Side-chain changes in a minibinder against a cupin protein

The target is a Cupin 2 conserved barrel domain-containing protein from a Gammaproteobacteria bacterium.

Target sequence: MGVTVEKVGFSSREEAILIAKSEGHFNRDGAMKSGDLEDIHWHKTGLHIYVLSGTFETLDVESARTLVAGRGDLIKIPRRTLHAACCPDPSTYLVGFESEDAARNFRPELPEDLYKNA

Starting binder, the first template: SLMERVKRKAERYGPSPIRDYVQVLLLRYIVRRYGSRGVEPVLRMLAELSDEEVDELTREILREEGMPEEYEEYRKEFRLFFRILREVVRE

All structures and binding outcomes here were predicted by computer rather than measured.

Carrying M3R/Q23H, the binder was predicted to bind far more weakly than the template. Its Met3 had rested against target Ser63 and Ala64, and its Gln23 had hydrogen-bonded to the backbone of target Val61 and Glu62. The mutant could not be placed reliably, leaving its contacts unknown.

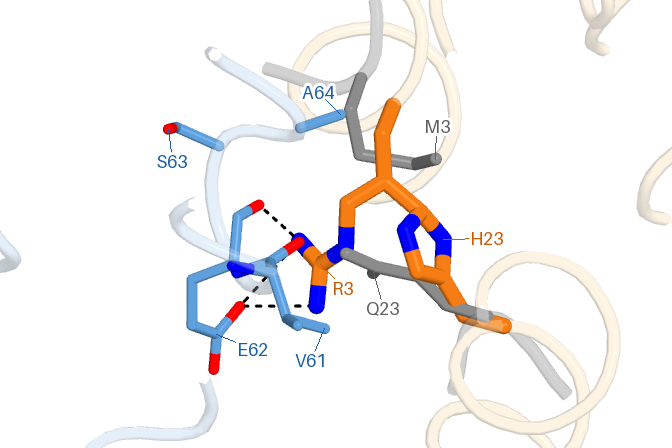
M3R/Q23H beside target Val61 to Ala64, with old side chains gray, new ones orange and target residues blue. In every panel, a dashed line is a polar contact in that particular model; the text follows the consensus of the predictions, so the two can differ.

The changes D20E/V24L/V31A brought a steep decline in predicted binding. On binder helix 2, Asp20 had touched target Tyr115, Val24 target Pro111 and Tyr115, and Val31 target Leu37. No dependable complex emerged, perhaps because resizing these side chains spoiled the helix's fit.

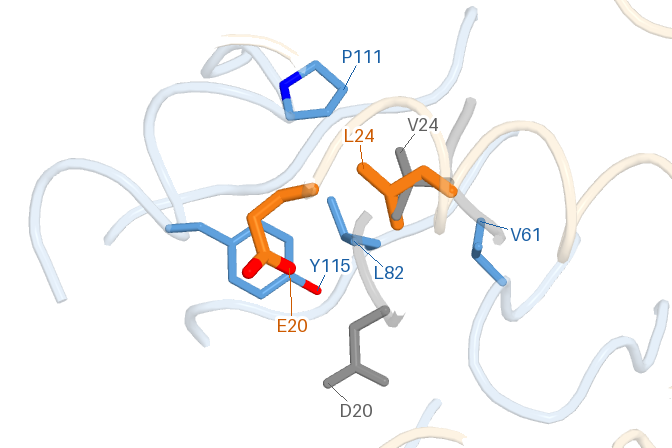
D20E and V24L with target Val61, Leu82, Pro111 and Tyr115.

With Y21L/V24W, the binder likely ranked far below the template, and its position became uncertain. Binder Tyr21 had lain against target Glu112 and Tyr115. Losing that ring may have mattered, as may crowding at position 24, which had now been enlarged in two poor mutants.

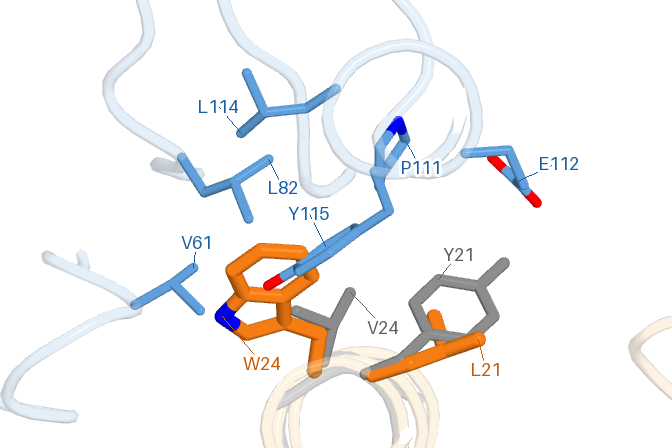
Y21L/V24W laid onto the template's pose, near target Pro111, Glu112 and Tyr115.

The verdict on P15S/S36A was a predicted stabilization of binding, and this mutant became the template. Binder loop position 15 had no lasting target contact before or after. Ala36 kept Ser36's hydrogen bond to target Thr66, which used the binder's backbone and needed no hydroxyl. These contacts did not explain the gain.

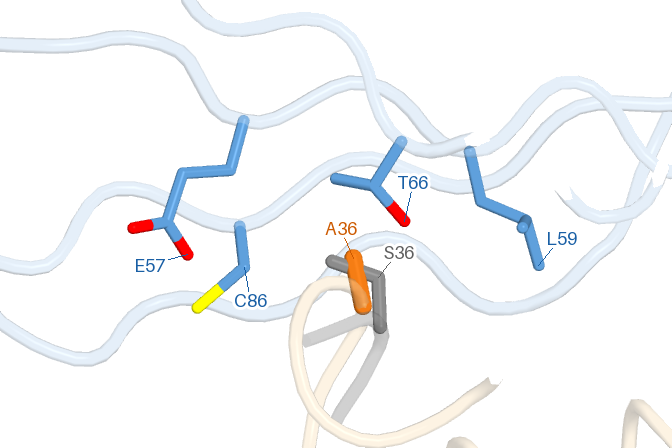
S36A with target Glu57, Leu59, Thr66 and Cys86.

Against the target, K7I/A36N performed far worse than the template in prediction, with no trustworthy placement. Binder Lys7 had grazed target Glu62, and Ala36 had held the backbone bond to target Thr66. Removing a positive charge near glutamate, or enlarging the loop residue, could have been responsible.

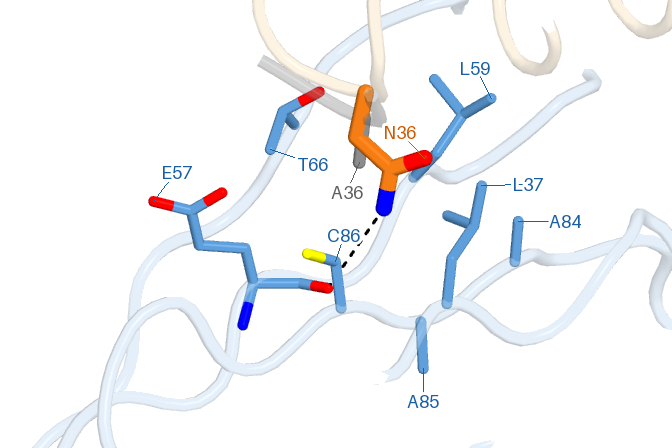
A36N with target Glu57, Leu59 and Thr66.

Modelling placed L27M/A36N far below the template. Binder Met27 kept Leu27's contacts with target Val61 and Ala64 and added Leu59. Asn36 kept the bond to target Thr66, touched Leu59 and hydrogen-bonded to the Glu57 backbone, but binder Arg32 stopped packing against target Asp39. Added contacts did not ensure a better design. Asn36, shared with the previous mutant, was a suspect but was never tested alone.

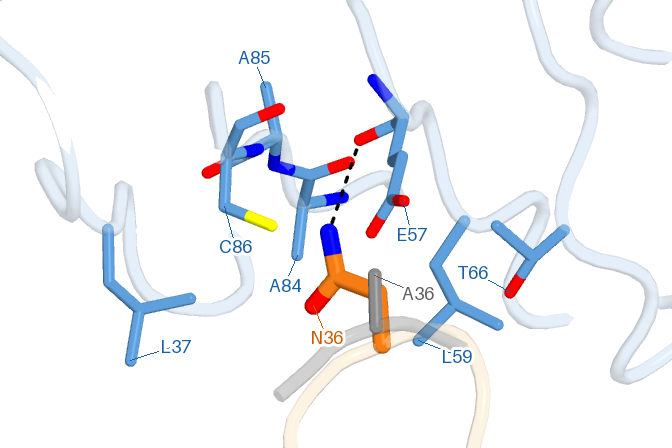
A36N with target Leu37, Glu57, Leu59 and Thr66.

Carrying E4S/Q23H, the binder formed a stronger predicted interaction and became the template. Its Glu4 had only brushed target Ser63, while Gln23 had bonded to the backbone of target Val61 and Glu62. Neither replacement held a contact, so the gain had no evident contact explanation. The tolerance of His23 pointed toward M3R as the first mutant's problem, although the templates differed.

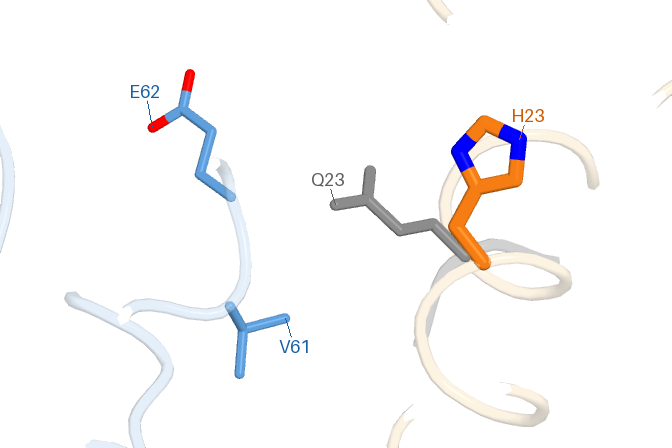
Q23H with target Val61 and Glu62.

The changes V31W/A36S produced a decline in predicted binding. Binder Val31 had touched only target Leu37, whereas Trp31 also reached Leu59, Ala84, Ala85 and Cys86 and hydrogen-bonded to the Glu38 backbone. However, Ser36 lost Ala36's bond to target Thr66, binder Arg37 lost packing with target Glu57 and Val68, and binder Met3 left target Ser63. These losses may have outweighed the ring's contribution.

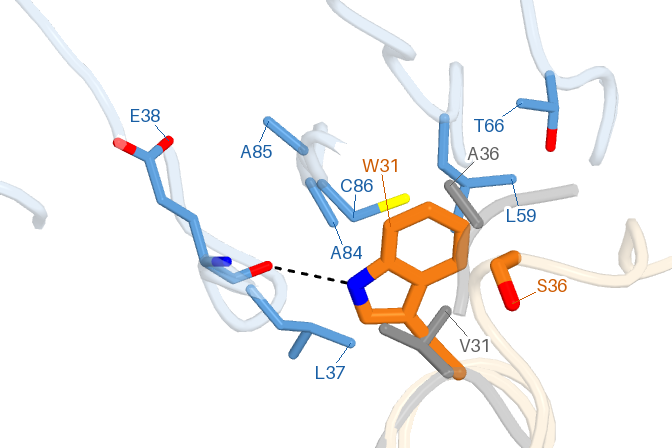
V31W/A36S with target Leu37, Glu38, Leu59, Thr66 and Ala84 to Cys86.

With V31W/A36S/P68E, the binder likely ranked below the template. Its Trp31 made the same contacts, and Ser36 hydrogen-bonded to target Glu57 but lacked the backbone bond to Thr66. Binder Tyr21 lost a hydrogen bond to target Glu112. Binder Glu68, like the proline it replaced, stayed off the target and offered no rescue.

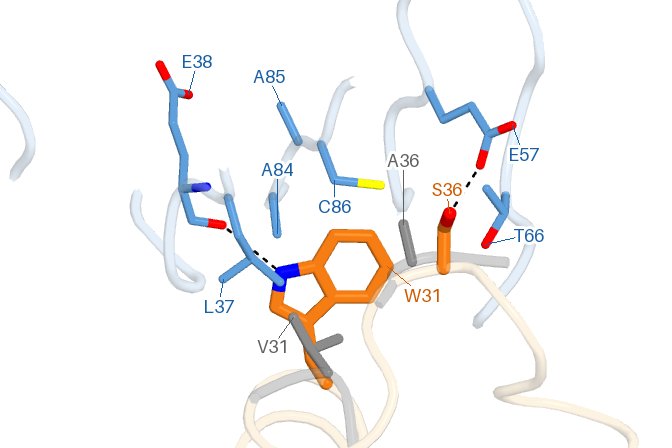
V31W/A36S with target Leu37, Glu38, Glu57, Thr66 and Ala84 to Cys86.

S1A/L43I was judged strongly destabilizing for predicted binding. Binder Ala1 still touched target Ser63 but lost Ser1's hydrogen bond to that backbone and its contact with Arg65. Binder Lys7 also lost a bond to the target Glu62 backbone, while Ile43 skimmed target Ala64 as Leu43 had. Loosened anchoring of the binder's N-terminal end was a plausible cause.

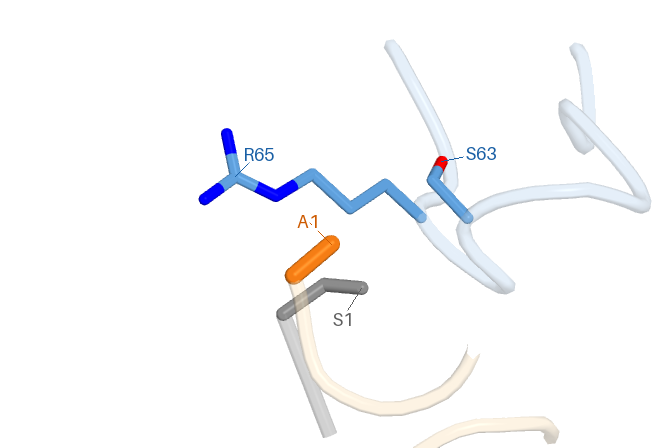
S1A with target Ser63 and Arg65.

Against the target, V31W/A36S/V42L was predicted to perform about on par with the template, which was retained. Binder Trp31 sat as before, and Ser36 now both hydrogen-bonded to target Glu57 and kept the backbone bond to Thr66. Binder Val39 also reached target Ala64. V42L alone distinguished this mutant from V31W/A36S, and since position 42 made no lasting target contact, its apparent help was presumably indirect.

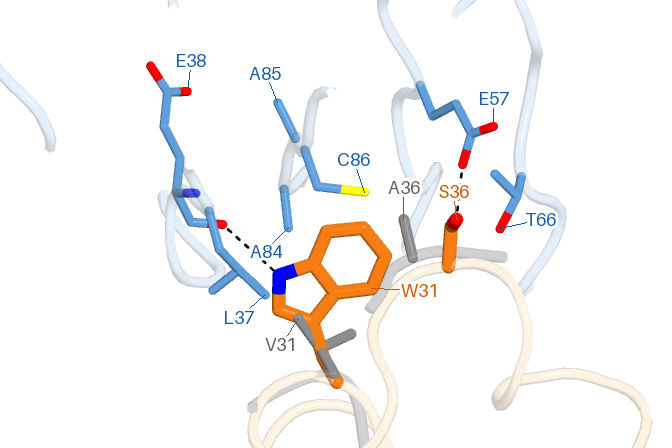
V31W/A36S with target Leu37, Glu38, Glu57, Thr66 and Ala84 to Cys86.

Prediction put M3Y/E65K far below the template. Binder Lys65 turned an unfavorable charge pairing with target Glu112 into a salt bridge, and binder Lys7 and Arg28 gained bridges to target Glu62 and Asp39, respectively. Yet Tyr3 kept only target Ala64, binder Ser1 lost its hold on target Ser63 and Arg65, and binder Leu27 left target Val61. The bulky ring may have dislodged helix 1, costing more than the charges repaid.

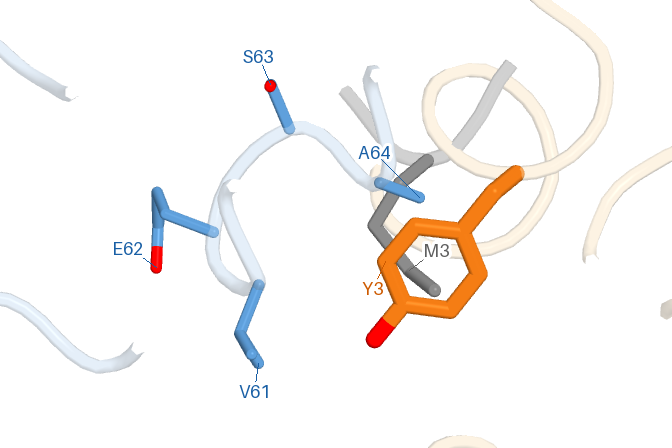
M3Y with target Val61 to Ala64.

Carrying R32Q/R37P/L43Y, the binder had a far weaker predicted interaction and no reliable placement. Its Arg32 and Arg37 had formed salt bridges with target Asp39 and Glu57, respectively, which neutral replacements cannot make. Proline could also have distorted the loop, and tyrosine added bulk where binder Leu43 had just reached target Ala64.

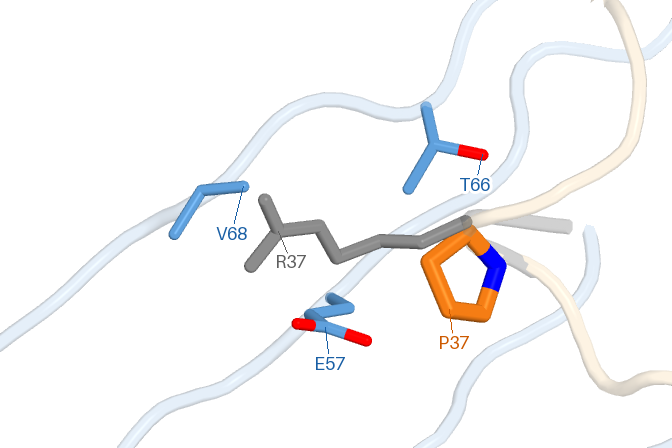
R37P with target Glu57, Thr66 and Val68.

The changes V31K/A36S/M45R led to a sharp fall in predicted binding. Binder Lys31 hydrogen-bonded to the target Glu38 backbone and touched Ala84 but gave up Leu37, suggesting that a charge suited this greasy patch poorly. Binder Ser36 kept the bond to target Thr66, and position 45 stayed off the target. Binder Ser1, Lys7 and Arg32 also lost contacts.

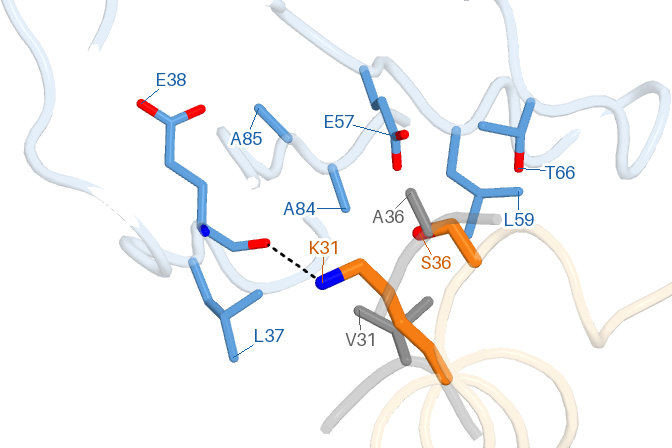
V31K/A36S with target Leu37, Glu38, Thr66 and Ala84.

With M3A/R32K, the binder likely ranked far below the template, and its location was unresolved. Alanine offers much less surface than binder Met3 had laid against target Ser63 and Ala64. Lysine preserves charge but lacks the flat guanidinium group with which binder Arg32 could engage target Asp39. Either loss might have sufficed.

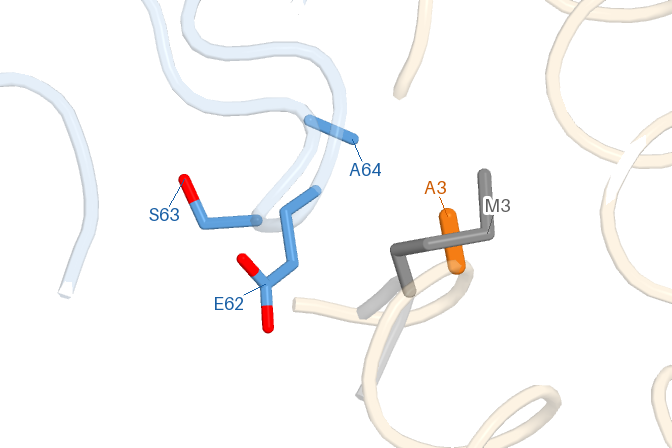
M3A with target Glu62, Ser63 and Ala64.

D20L/R28I/R37D was predicted to destabilize binding severely, leaving no credible complex. Binder Asp20 had touched target Tyr115, and Arg28 had touched target Asp39 while salt-bridging to Glu112. Isoleucine cannot form that bridge, and Asp37 put a negative charge where Arg37 had paired with target Glu57. The mutant probably matched this acidic surface badly.

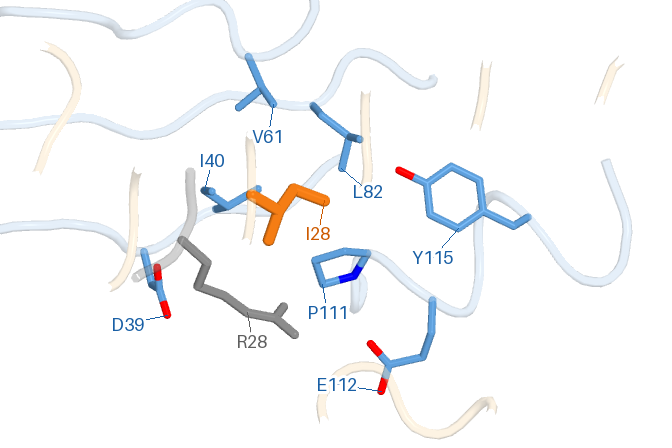
R28I with target Asp39, Ile40 and Glu112.

Against the target, V31W/P41A/E70K was predicted to perform better than the template and replaced it. Binder Trp31 again spread from target Leu37 across Leu59 and Ala84 to Cys86, bonding to the Glu38 backbone. Binder position 41 stayed off the target, while Lys70, unlike Glu70, grazed target Ala118. Binder Tyr21 gained target Ala118, Val24 traded target Pro111 for Leu82, and Arg37 lost packing with target Glu57 and Val68. Earlier Trp31 mutants had all carried Ser36, so keeping Ala36 may have helped, but no single change could be credited.

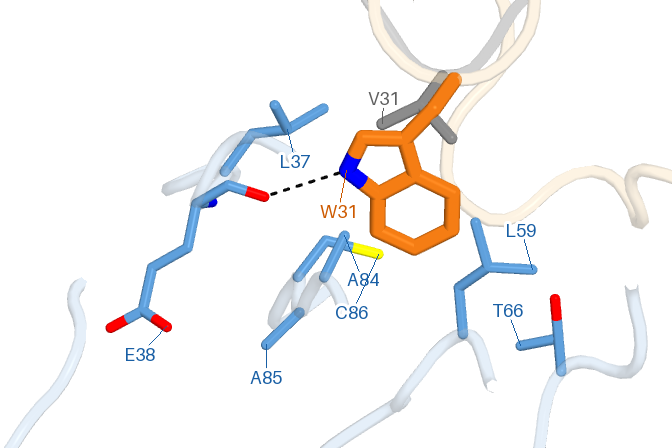
V31W with target Leu37, Glu38, Leu59 and Ala84 to Cys86.

This mutant was the best overall, carrying E4S/P15S/Q23H/V31W/S36A/P41A/E70K. Its interface was modelled with confidence, and its predicted binding far surpassed that of the starting binder.

Final sequence: SLMSRVKRKAERYGSSPIRDYVHVLLLRYIWRRYGARGVEAVLRMLAELSDEEVDELTREILREEGMPEKYEEYRKEFRLFFRILREVVRE

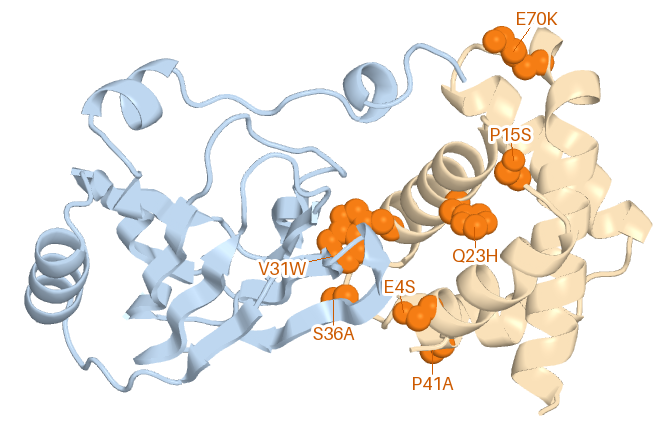
The final complex, with the target pale blue, the binder pale orange and side chains differing from the start as orange spheres.

The predictions favored an interface centered on binder helix 2: Asp20, Tyr21 and a compact Val24 around target Tyr115, Leu27 against target Val61 and Ala64, and arginines at 28 and 32 facing target Glu112 and Asp39. Tryptophan at binder position 31 covered the patch around target Leu37 and Leu59, though it accompanied a gain only with Ala36, Ala41 and Lys70. At the binder's N-terminal end, they favored Ser1 and Lys7 bonding to the target backbone at Ser63 and Glu62, with flexible, nonpolar Met3 between them.

Predicted binding fell in mutants that replaced binder Ser1, Met3 or the arginines at 28, 32 and 37, enlarged Val24, or introduced Lys31 or Asn36. Because these changes always came with others, they are provisional things to avoid. Overall, the predictions favored preserving the existing anchors together over adding contacts at their expense.